Mutating an antibody Fv against a bacterial DUF4280 domain-containing protein

The target is a bacterial DUF4280 domain-containing protein: MGSFILQFGCTILCPHGGVTNVVTTNSRVRVSGSFALLATDTYTITGCPFTTPAGSHPCVTIQWQNEAKRVKVSGNPVLLQTSIGLCKAADGVVQGTALITGVQTRVRGM

The starting Fv, numbered sequentially along each chain: VH: DVQLQESGPGLVKPSQSLSLTCSVTGYSITSKSHDSWIRQFPGNKLEWMGYIIYEDVVYFNPSLKSRFSITRDTSKNQFFLKLNSVTTEDTATYYCTRRDKGGGGLAFWGQGTSVTVSS VL: DIQLTQTTSSLSASLGDRVTISCRASQDIFKFLNWYQQKPDGTVKLLIYYASYLQSGVPSRFTASGSGRDYSLAISNLEQEDIATYFCQQDFQYPFTFGGGTKLEIK

Computed backbone of the complex, before any changes:
């Protein structure tokens, strides 16, 4: 049955409320009028407030897992609503999984 | 000092909607606030219902099957829960909560309000 | 969803004792585990965040540790005010989930 493909314009947040900005290399494949997001695009988180007594430790990037296995753009897998985004601090520490909302509901992939 | 207080009806009939208000003092709710609802069932089980965050984006626990919504009114320094089509399984104590500014756990809790769903 | 298991549902101890409460996650949660105290009157207080950091205003006799899937809360030198139910909660992955709680009673 597949899962809905993530599109540019959906909302992606870290568990701490940081907001993700996406720079995509996909200029060709659209779903519901917006470009499909790729696992290999650049996902930058801003505004994550996470701190410890040692200081500020915000999420800054996302590493994706469980991306589409069959649907690709120029060899790069698309992201699905079921994909897992590992939110990482600048030092590479995984700090949670991304919240994805506002996903289009017309086009599925695998 | 930050204080949260739940208010609303203690008794709701099945199939109706449950509406609760969380009133906040000691802190101004903004469009960047992280405000949540938690409920505790008979038998002590806690369930995170969802939260409202940056620019009024709402995420809710899938177990609520889109019956749940949360909104806020920054001018009144309040946020709200609405749960539609309630059943006796929605009988619980409802807490409003707020995450600390540093993104840690749920640092602020209301006292809780008991809601019974029965005919 | 990530399940948190607190295998001990109730615990009885004496004043001055040290007790340890365990919480096991169904997967690695990378220390994103919090501990809460719920008093008998229903009021809830955050004790510990990020596995081991003490929340402001919480007595230092509360300590916690853990990584991966296994976490614990320790309470030293038990006092009467420690009568409560203790919950773990993960905030690594949505939806956030709680353990079943451990009720502490003092003999």
């Amino acid at each position: 049955m597949g899962s809905f493909i993530l599109q540019f314009g959906c909302t992606i947040l870290c568990p701490h409320g940081g907001v993700t900005n996406v720079v995509t290399t996909n200029s060709r494949v659209r779903v519901s009028g917006s470009f499909a997001l790729l696992a290999t695009d650049t996902y930058t988180i801003t505004g994550c407030p996470f701190t410890t007594p040692a200081g500020s430790h915000p999420c800054v990037t996302i590493q994706w897992q469980n991306e589409a296995k069959r649907v690709k753009v120029s060899g790069n897998p698309v992201l699905l609503q079921t994909s897992i985004g590992l939110c990482k601090a600048a030092d590479g520490v995984v700090q949670g999984t991304a919240l994805i909302t506002g996903v289009q509901t017309r086009v599925r992939g695998m | 000092d930050v204080q949260l207080q739940e208010s609303g009806p203690g008794l709701v009939k099945p199939s109706q909607s449950l509406s609760l208000t969380c009133s906040v003092t000691g802190y101004s709710i903004t469009s960047k606030s992280h405000d949540s609802w938690i409920r505790q069932f008979p038998g002590n089980k806690l369930e995170w219902m969802g939260y409202i965050i940056y620019e009024d984006v709402v995420y809710f626990n899938p177990s609520l099957k889109s019956r749940f919504s949360i909104t806020r009114d920054t001018s009144k320094n309040q946020f709200f829960l609405k749960l539609n089509s309630v059943t006796t399984e929605d009988t619980a104590t409802y807490y409003c909560t707020r995450r600390d500014k540093g993104g840690g756990g749920l640092a602020f809790w209301g006292q809780g309000t008991s809601v019974t769903v029965s005919s | 969803d990530i399940q948190l298991t607190q295998t001990t549902s109730s615990l009885s101890a004496s004043l001055g004792d040290r007790v340890t409460i365990s919480c096991r996650a169904s997967q690695d949660i990378f220390k994103f585990l919090n501990w809460y105290q719920q008093k008998p009157d229903g009021t809830v207080k955050l004790l510990i965040y990020y596995a081991s950091y003490l929340q402001s205003g919480v007595p230092s006799r509360f300590t916690a540790s853990g990584s991966g899937r296994d976490y614990s809360l320790a309470i030293s030198n038990l006092e009467q005010e420690d009568i409560a139910t203790y919950f773990c909660q993960q905030d690594f992955q949505y939806p956030f989930t709680f353990g079943g709680g451990t009720k502490l009673e003092i003999k």

All structures and mutation effects described here come from computation, not from experiment.

What happens when heavy-chain H:G102I in CDR-H3 is combined with light-chain L:Y94R in CDR-L3?

Prediction: The mutant underperforms the starting design in silico, so the start remains the current lead. Originally, H:G102 forms a backbone-to-backbone hydrogen bond with target T51, and L:Y94 rests against target L99. A branched side chain may strain the loop, or a charge may suit the leucine poorly, but the mutant cannot be placed reliably and neither mutation can be singled out.

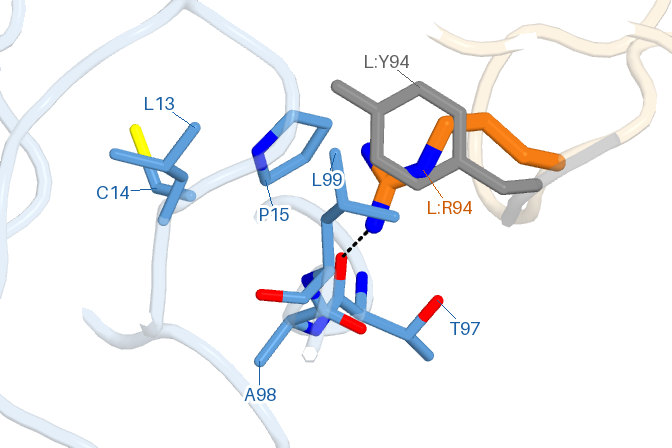
L:Y94R near target P15, T97 and L99, with the old side chain gray, the new one orange and target residues blue. These views use one predicted model apiece and draw its polar contacts as dashes; a bond that most other predictions lack is treated as absent in the text.

How about framework L:Y49F together with L:Y53R in CDR-L2?

Prediction: This pair underperforms by a wide margin. In the current lead, L:Y49 only grazes target T51 and P53, while L:Y53 lies against target T52 and P53. The mutant's position is uncertain, but rings pair well with proline, and arginine may be a poor substitute.

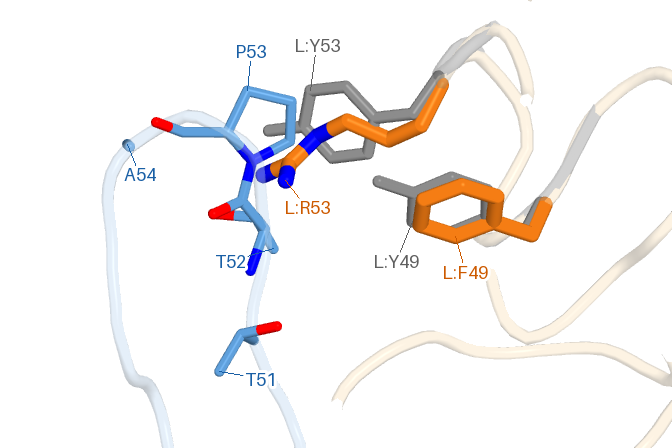
L:Y53R and L:Y49F, laid onto the earlier design's pose, beside target T51, T52, P53 and A54.

What does L:Y53T do by itself?

Prediction: It also underperforms severely, and no trustworthy arrangement of the complex emerges. Threonine keeps a hydroxyl but lacks tyrosine's reach and flat face, which suggests that covering target T52 and P53 matters.

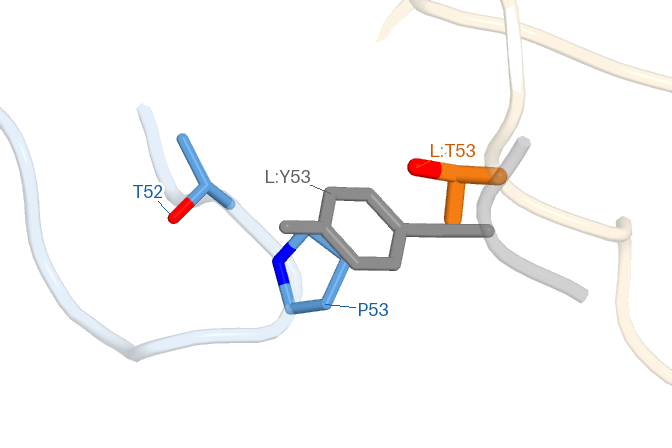
L:Y53T beside target T52 and P53.

What follows from H:S31G in CDR-H1?

Prediction: The mutant outperforms the start in silico and becomes the current lead. Neither serine nor glycine touches the target consistently, although H:Y54 gains a contact with target L13. Glycine's backbone freedom might let neighboring loops settle differently, but no direct contact explains the gain.

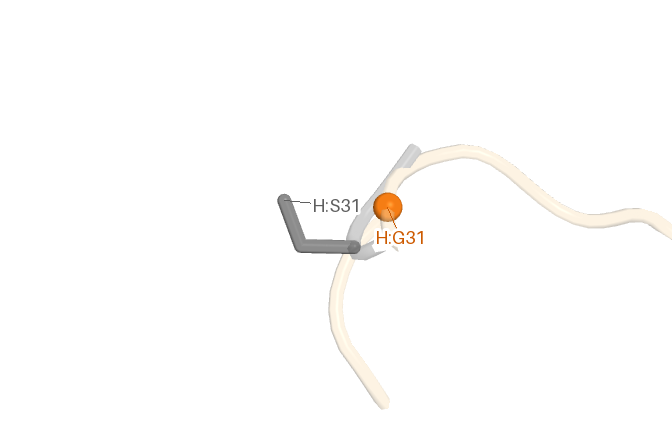
H:S31G, with no target residue close enough to be drawn.

With H:G31 in place, how do H:Y59F in CDR-H2 and L:F32L in CDR-L1 fare?

Prediction: Together they outperform the current lead, and both are carried forward. H:Y59 touches target L99, whereas H:F59 also reaches target L13, I100 and T101, perhaps because a ring without a hydroxyl sits more easily on this largely nonpolar patch. The smaller L:L32 keeps target Q95 but gives up target H16 and F50.

Elsewhere, L:F92 trades target Q95 for L86 and adds a hydrogen bond from its backbone to target T97, while L:Y50 loses target F50 and T52. The credit belongs to the pair, since neither mutation is tested alone.

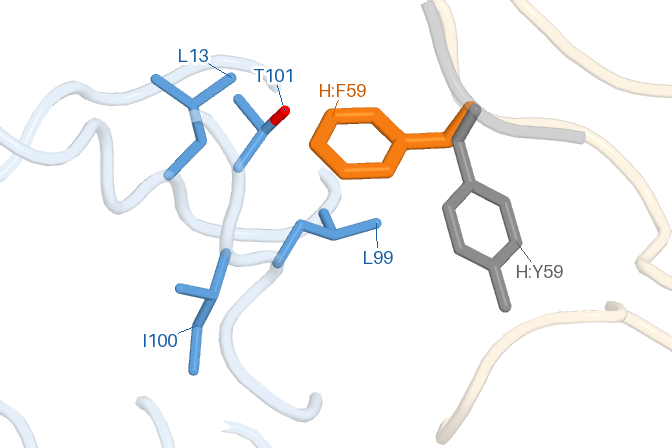
H:Y59F among target L13, L99, I100 and T101.

What is the effect of L:F92L in CDR-L3?

Prediction: The mutant performs about like the current lead and is not kept. Leucine loses target L86 but still meets target G96 and T97, and the hydrogen bonds to that threonine survive. They use the binder's backbone, which may be why the ring is dispensable.

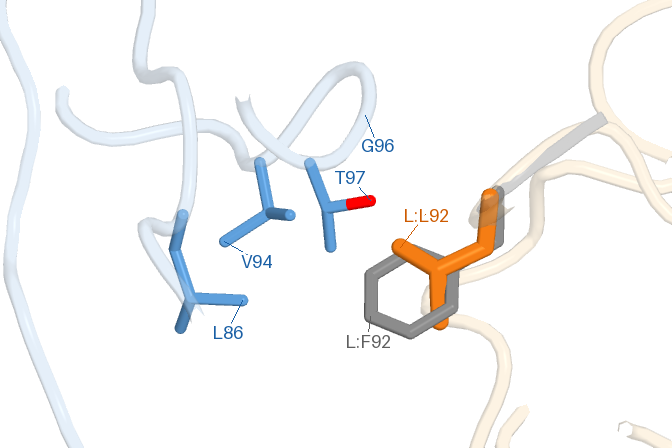
L:F92L near target L86, V94, G96 and T97.

Suppose CDR-H3 acquires a negative charge through H:G102D. What then?

Prediction: Little changes in silico, and glycine stays. The backbone-to-backbone hydrogen bond with target T51 disappears, but another, from the binder's backbone to the same threonine, remains. The position evidently can accept a small polar side chain.

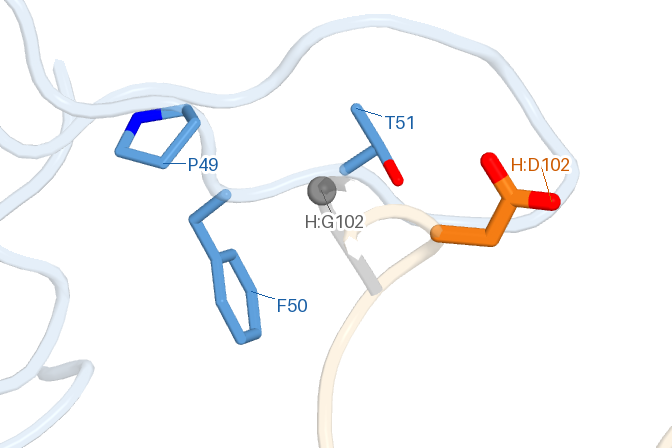
H:G102D beside target P49, F50 and T51.

How does a larger ring in CDR-L1, L:F30W, compare?

Prediction: It comes out roughly level with the current lead, which stands. Tryptophan leans on target V94 just as phenylalanine does, and its extra surface finds no new partner.

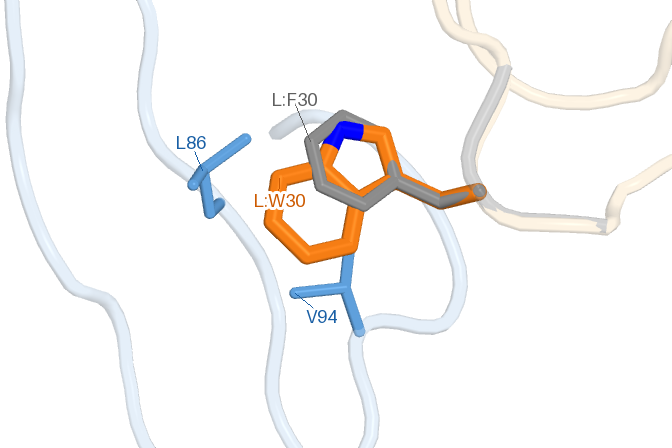
L:F30W near target L86 and V94.

And if L:F30Y is paired with the framework mutation L:Y49D?

Prediction: The result is about a tie, and neither mutation is retained. L:Y30 preserves the contact with target V94. L:Y49 only brushes target T51, T52 and P53 here, so little seems to be lost when the shorter aspartate makes no lasting contact.

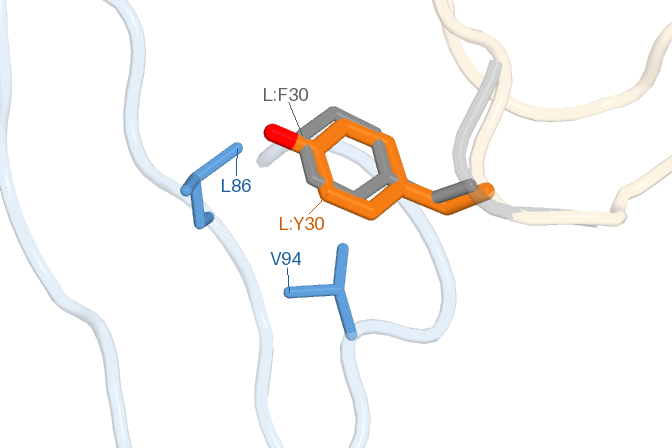
L:F30Y near target L86 and V94.

What does arginine bring to CDR-L3 in L:F92R?

Prediction: This mutant underperforms the current lead. Phenylalanine's packing against target L86, G96 and T97 goes, as does the backbone-to-backbone bond with T97, although the other hydrogen bond persists. New contacts of L:F30 with target L86, L:L32 with target G96 and L:Y49 with target F50 do not compensate. Since leucine is tolerated, the likely trouble is a long, charged side chain at a site suited to nonpolar ones.

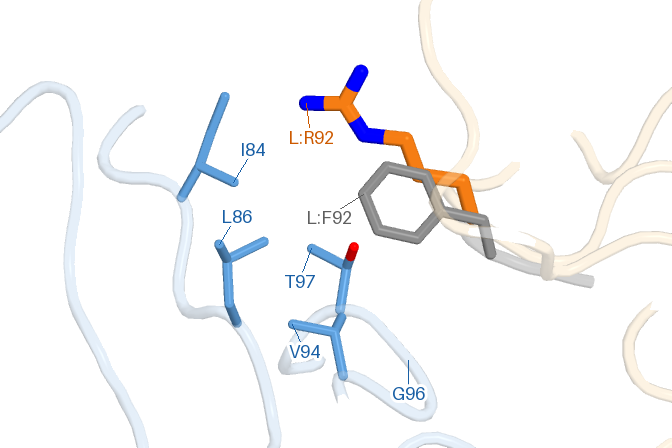
L:F92R among target I84, L86, V94, G96 and T97.

What happens when H:G104L puts a side chain into the glycine stretch of CDR-H3?

Prediction: Leucine outperforms glycine in silico, and this mutant becomes the current lead. Where glycine hardly reaches target F50, leucine settles against the ring, plausibly shielding it from water. The light chain gains too: L:Y50 recovers target F50 and T52, and L:Y49 now sits against target P53.

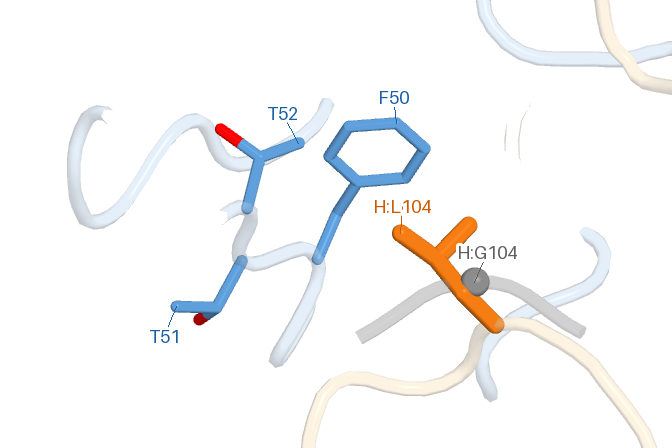
H:G104L beside target F50, T51 and T52.

On this background, how does framework L:Y49L do?

Prediction: It underperforms. Leucine fails to maintain the tyrosine's contact with target P53, and H:Y54 loses target L13. Aspartate is tolerated in the earlier pair, where L:Y49 is only marginally involved, so the tyrosine may matter more once H:L104 is present.

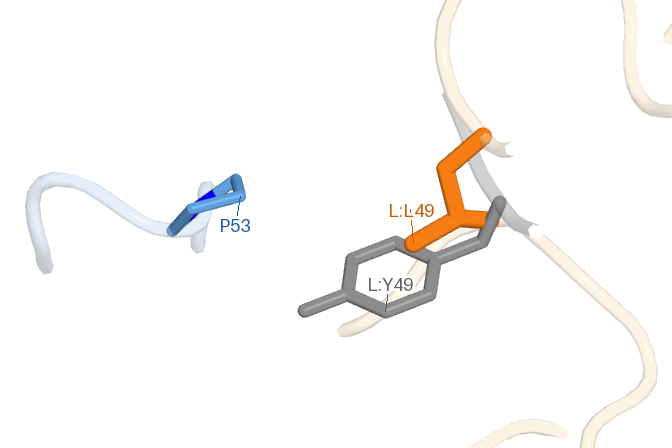
L:Y49L near target P53.

What about enlarging a CDR-L2 ring with L:Y53W?

Prediction: Tryptophan underperforms tyrosine in silico. It still covers target T52 and P53, but L:Y50 loses target T52 and L:Q93 loses target T97. The bulkier ring may shift the light chain's seating. Taken with the threonine and arginine mutants, this points to a preference for a ring of tyrosine's size.

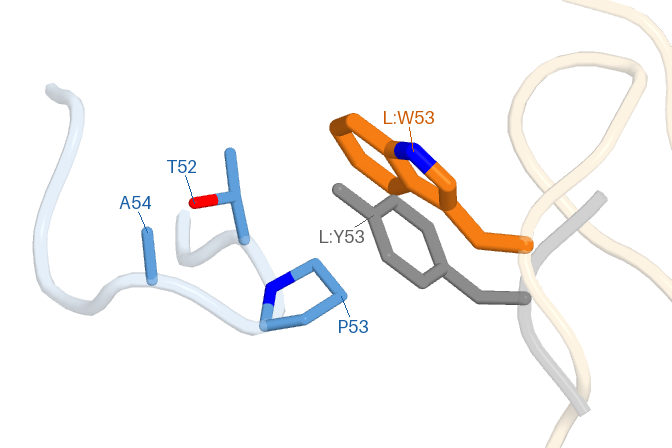
L:Y53W beside target T52, P53 and A54.

How does L:F30Y behave on its own?

Prediction: It is about even with the current lead and is set aside. The contact with target V94 persists, so phenylalanine, tryptophan and tyrosine appear to serve it similarly.

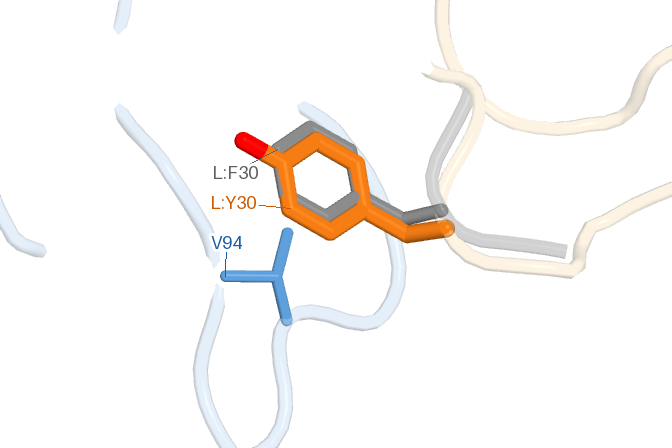
L:F30Y beside target V94.

What comes of H:F59G in CDR-H2?

Prediction: The mutant underperforms heavily. Phenylalanine spans target L13, L99, I100 and T101, while glycine merely skims L99. H:Y51 also loses its hydrogen bond to the backbone of target P15, and H:Y54 exchanges target L13 and V19 for G17. The ring probably both covers the patch and helps position its neighbors.

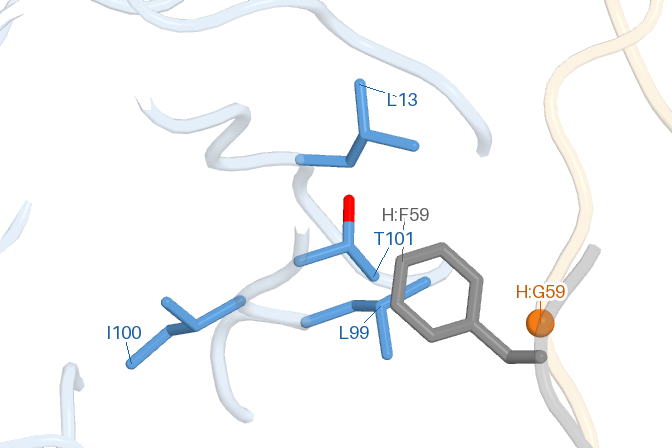
H:F59G among target L13, L99, I100 and T101.

In the same CDR, what does H:Y51R do?

Prediction: It falls far behind the current lead in silico. Arginine, like tyrosine, hydrogen-bonds to the backbone of target P15, but it gives up the contact with target L99. H:V57 loses target L13, and L:Y50 loses target T52. The hydrogen bond alone seems insufficient, and a charge may be costly beside this nonpolar surface.

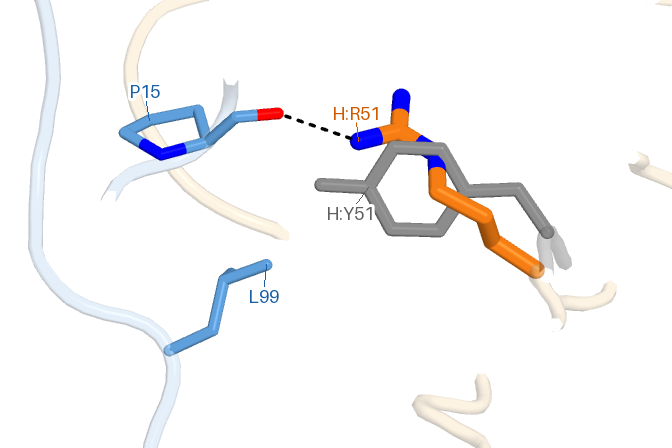
H:Y51R near target P15 and L99.

What if L:F92Y adds a hydroxyl to the CDR-L3 ring?

Prediction: There is no clear difference, so phenylalanine stays. Tyrosine loses target L86 and V94 and a hydrogen bond to target T97. Like leucine and unlike arginine, it keeps the packing against target G96 and T97 and the backbone-to-backbone bond, suggesting that these are what count here.

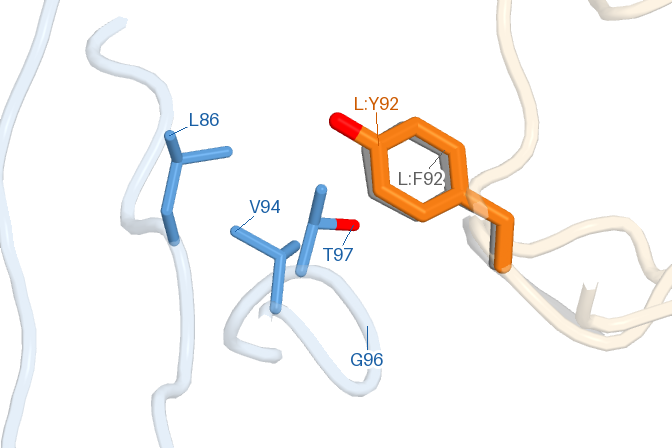
L:F92Y near target L86, V94, G96 and T97.

The best design overall carries H:S31G, H:Y59F, H:G104L and L:F32L. It far outperforms the start in silico, and its interface is predicted with confidence.

Its sequence is: VH: DVQLQESGPGLVKPSQSLSLTCSVTGYSITGKSHDSWIRQFPGNKLEWMGYIIYEDVVFFNPSLKSRFSITRDTSKNQFFLKLNSVTTEDTATYYCTRRDKGGLGLAFWGQGTSVTVSS VL: DIQLTQTTSSLSASLGDRVTISCRASQDIFKLLNWYQQKPDGTVKLLIYYASYLQSGVPSRFTASGSGRDYSLAISNLEQEDIATYFCQQDFQYPFTFGGGTKLEIK

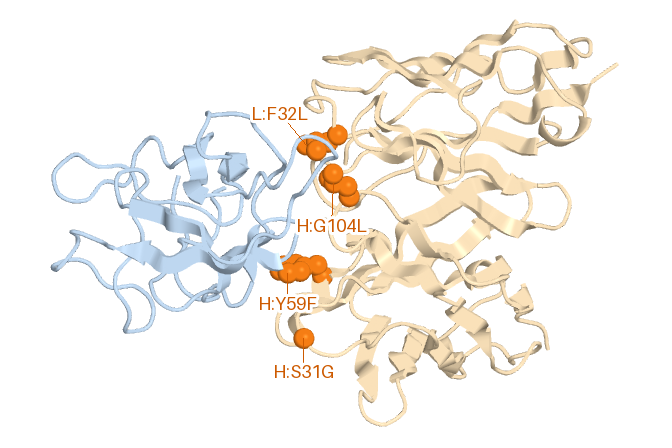
The whole final complex, with the target pale blue, the binder pale orange and side chains that differ from the start as orange spheres.

What, then, does this target want from a binder? The predictions favor nonpolar and aromatic cover for the strand surface around target L13 and L99. H:F59 is central, alongside H:Y51, which combines ring packing with a hydrogen bond to the backbone of target P15. H:I53, H:Y54, H:V57 and L:Y94 complete the patch.

Along the target loop from F50 to P53, the predictions favor leucine at H:104 and tyrosines at L:49 and L:53, with L:Y50 also in contact. At target G96 and T97, they favor a nonpolar or aromatic residue at L:92 that preserves the backbone pairing. Any of the tested rings serves at L:30, and glycine is preferred to serine at H:31 for reasons that remain unclear.

For predicted binding, the things to avoid are arginine at H:51 or L:92, removing the side chain at H:59, shrinking or enlarging L:Y53, and leucine at L:49 once the tyrosine there engages target P53.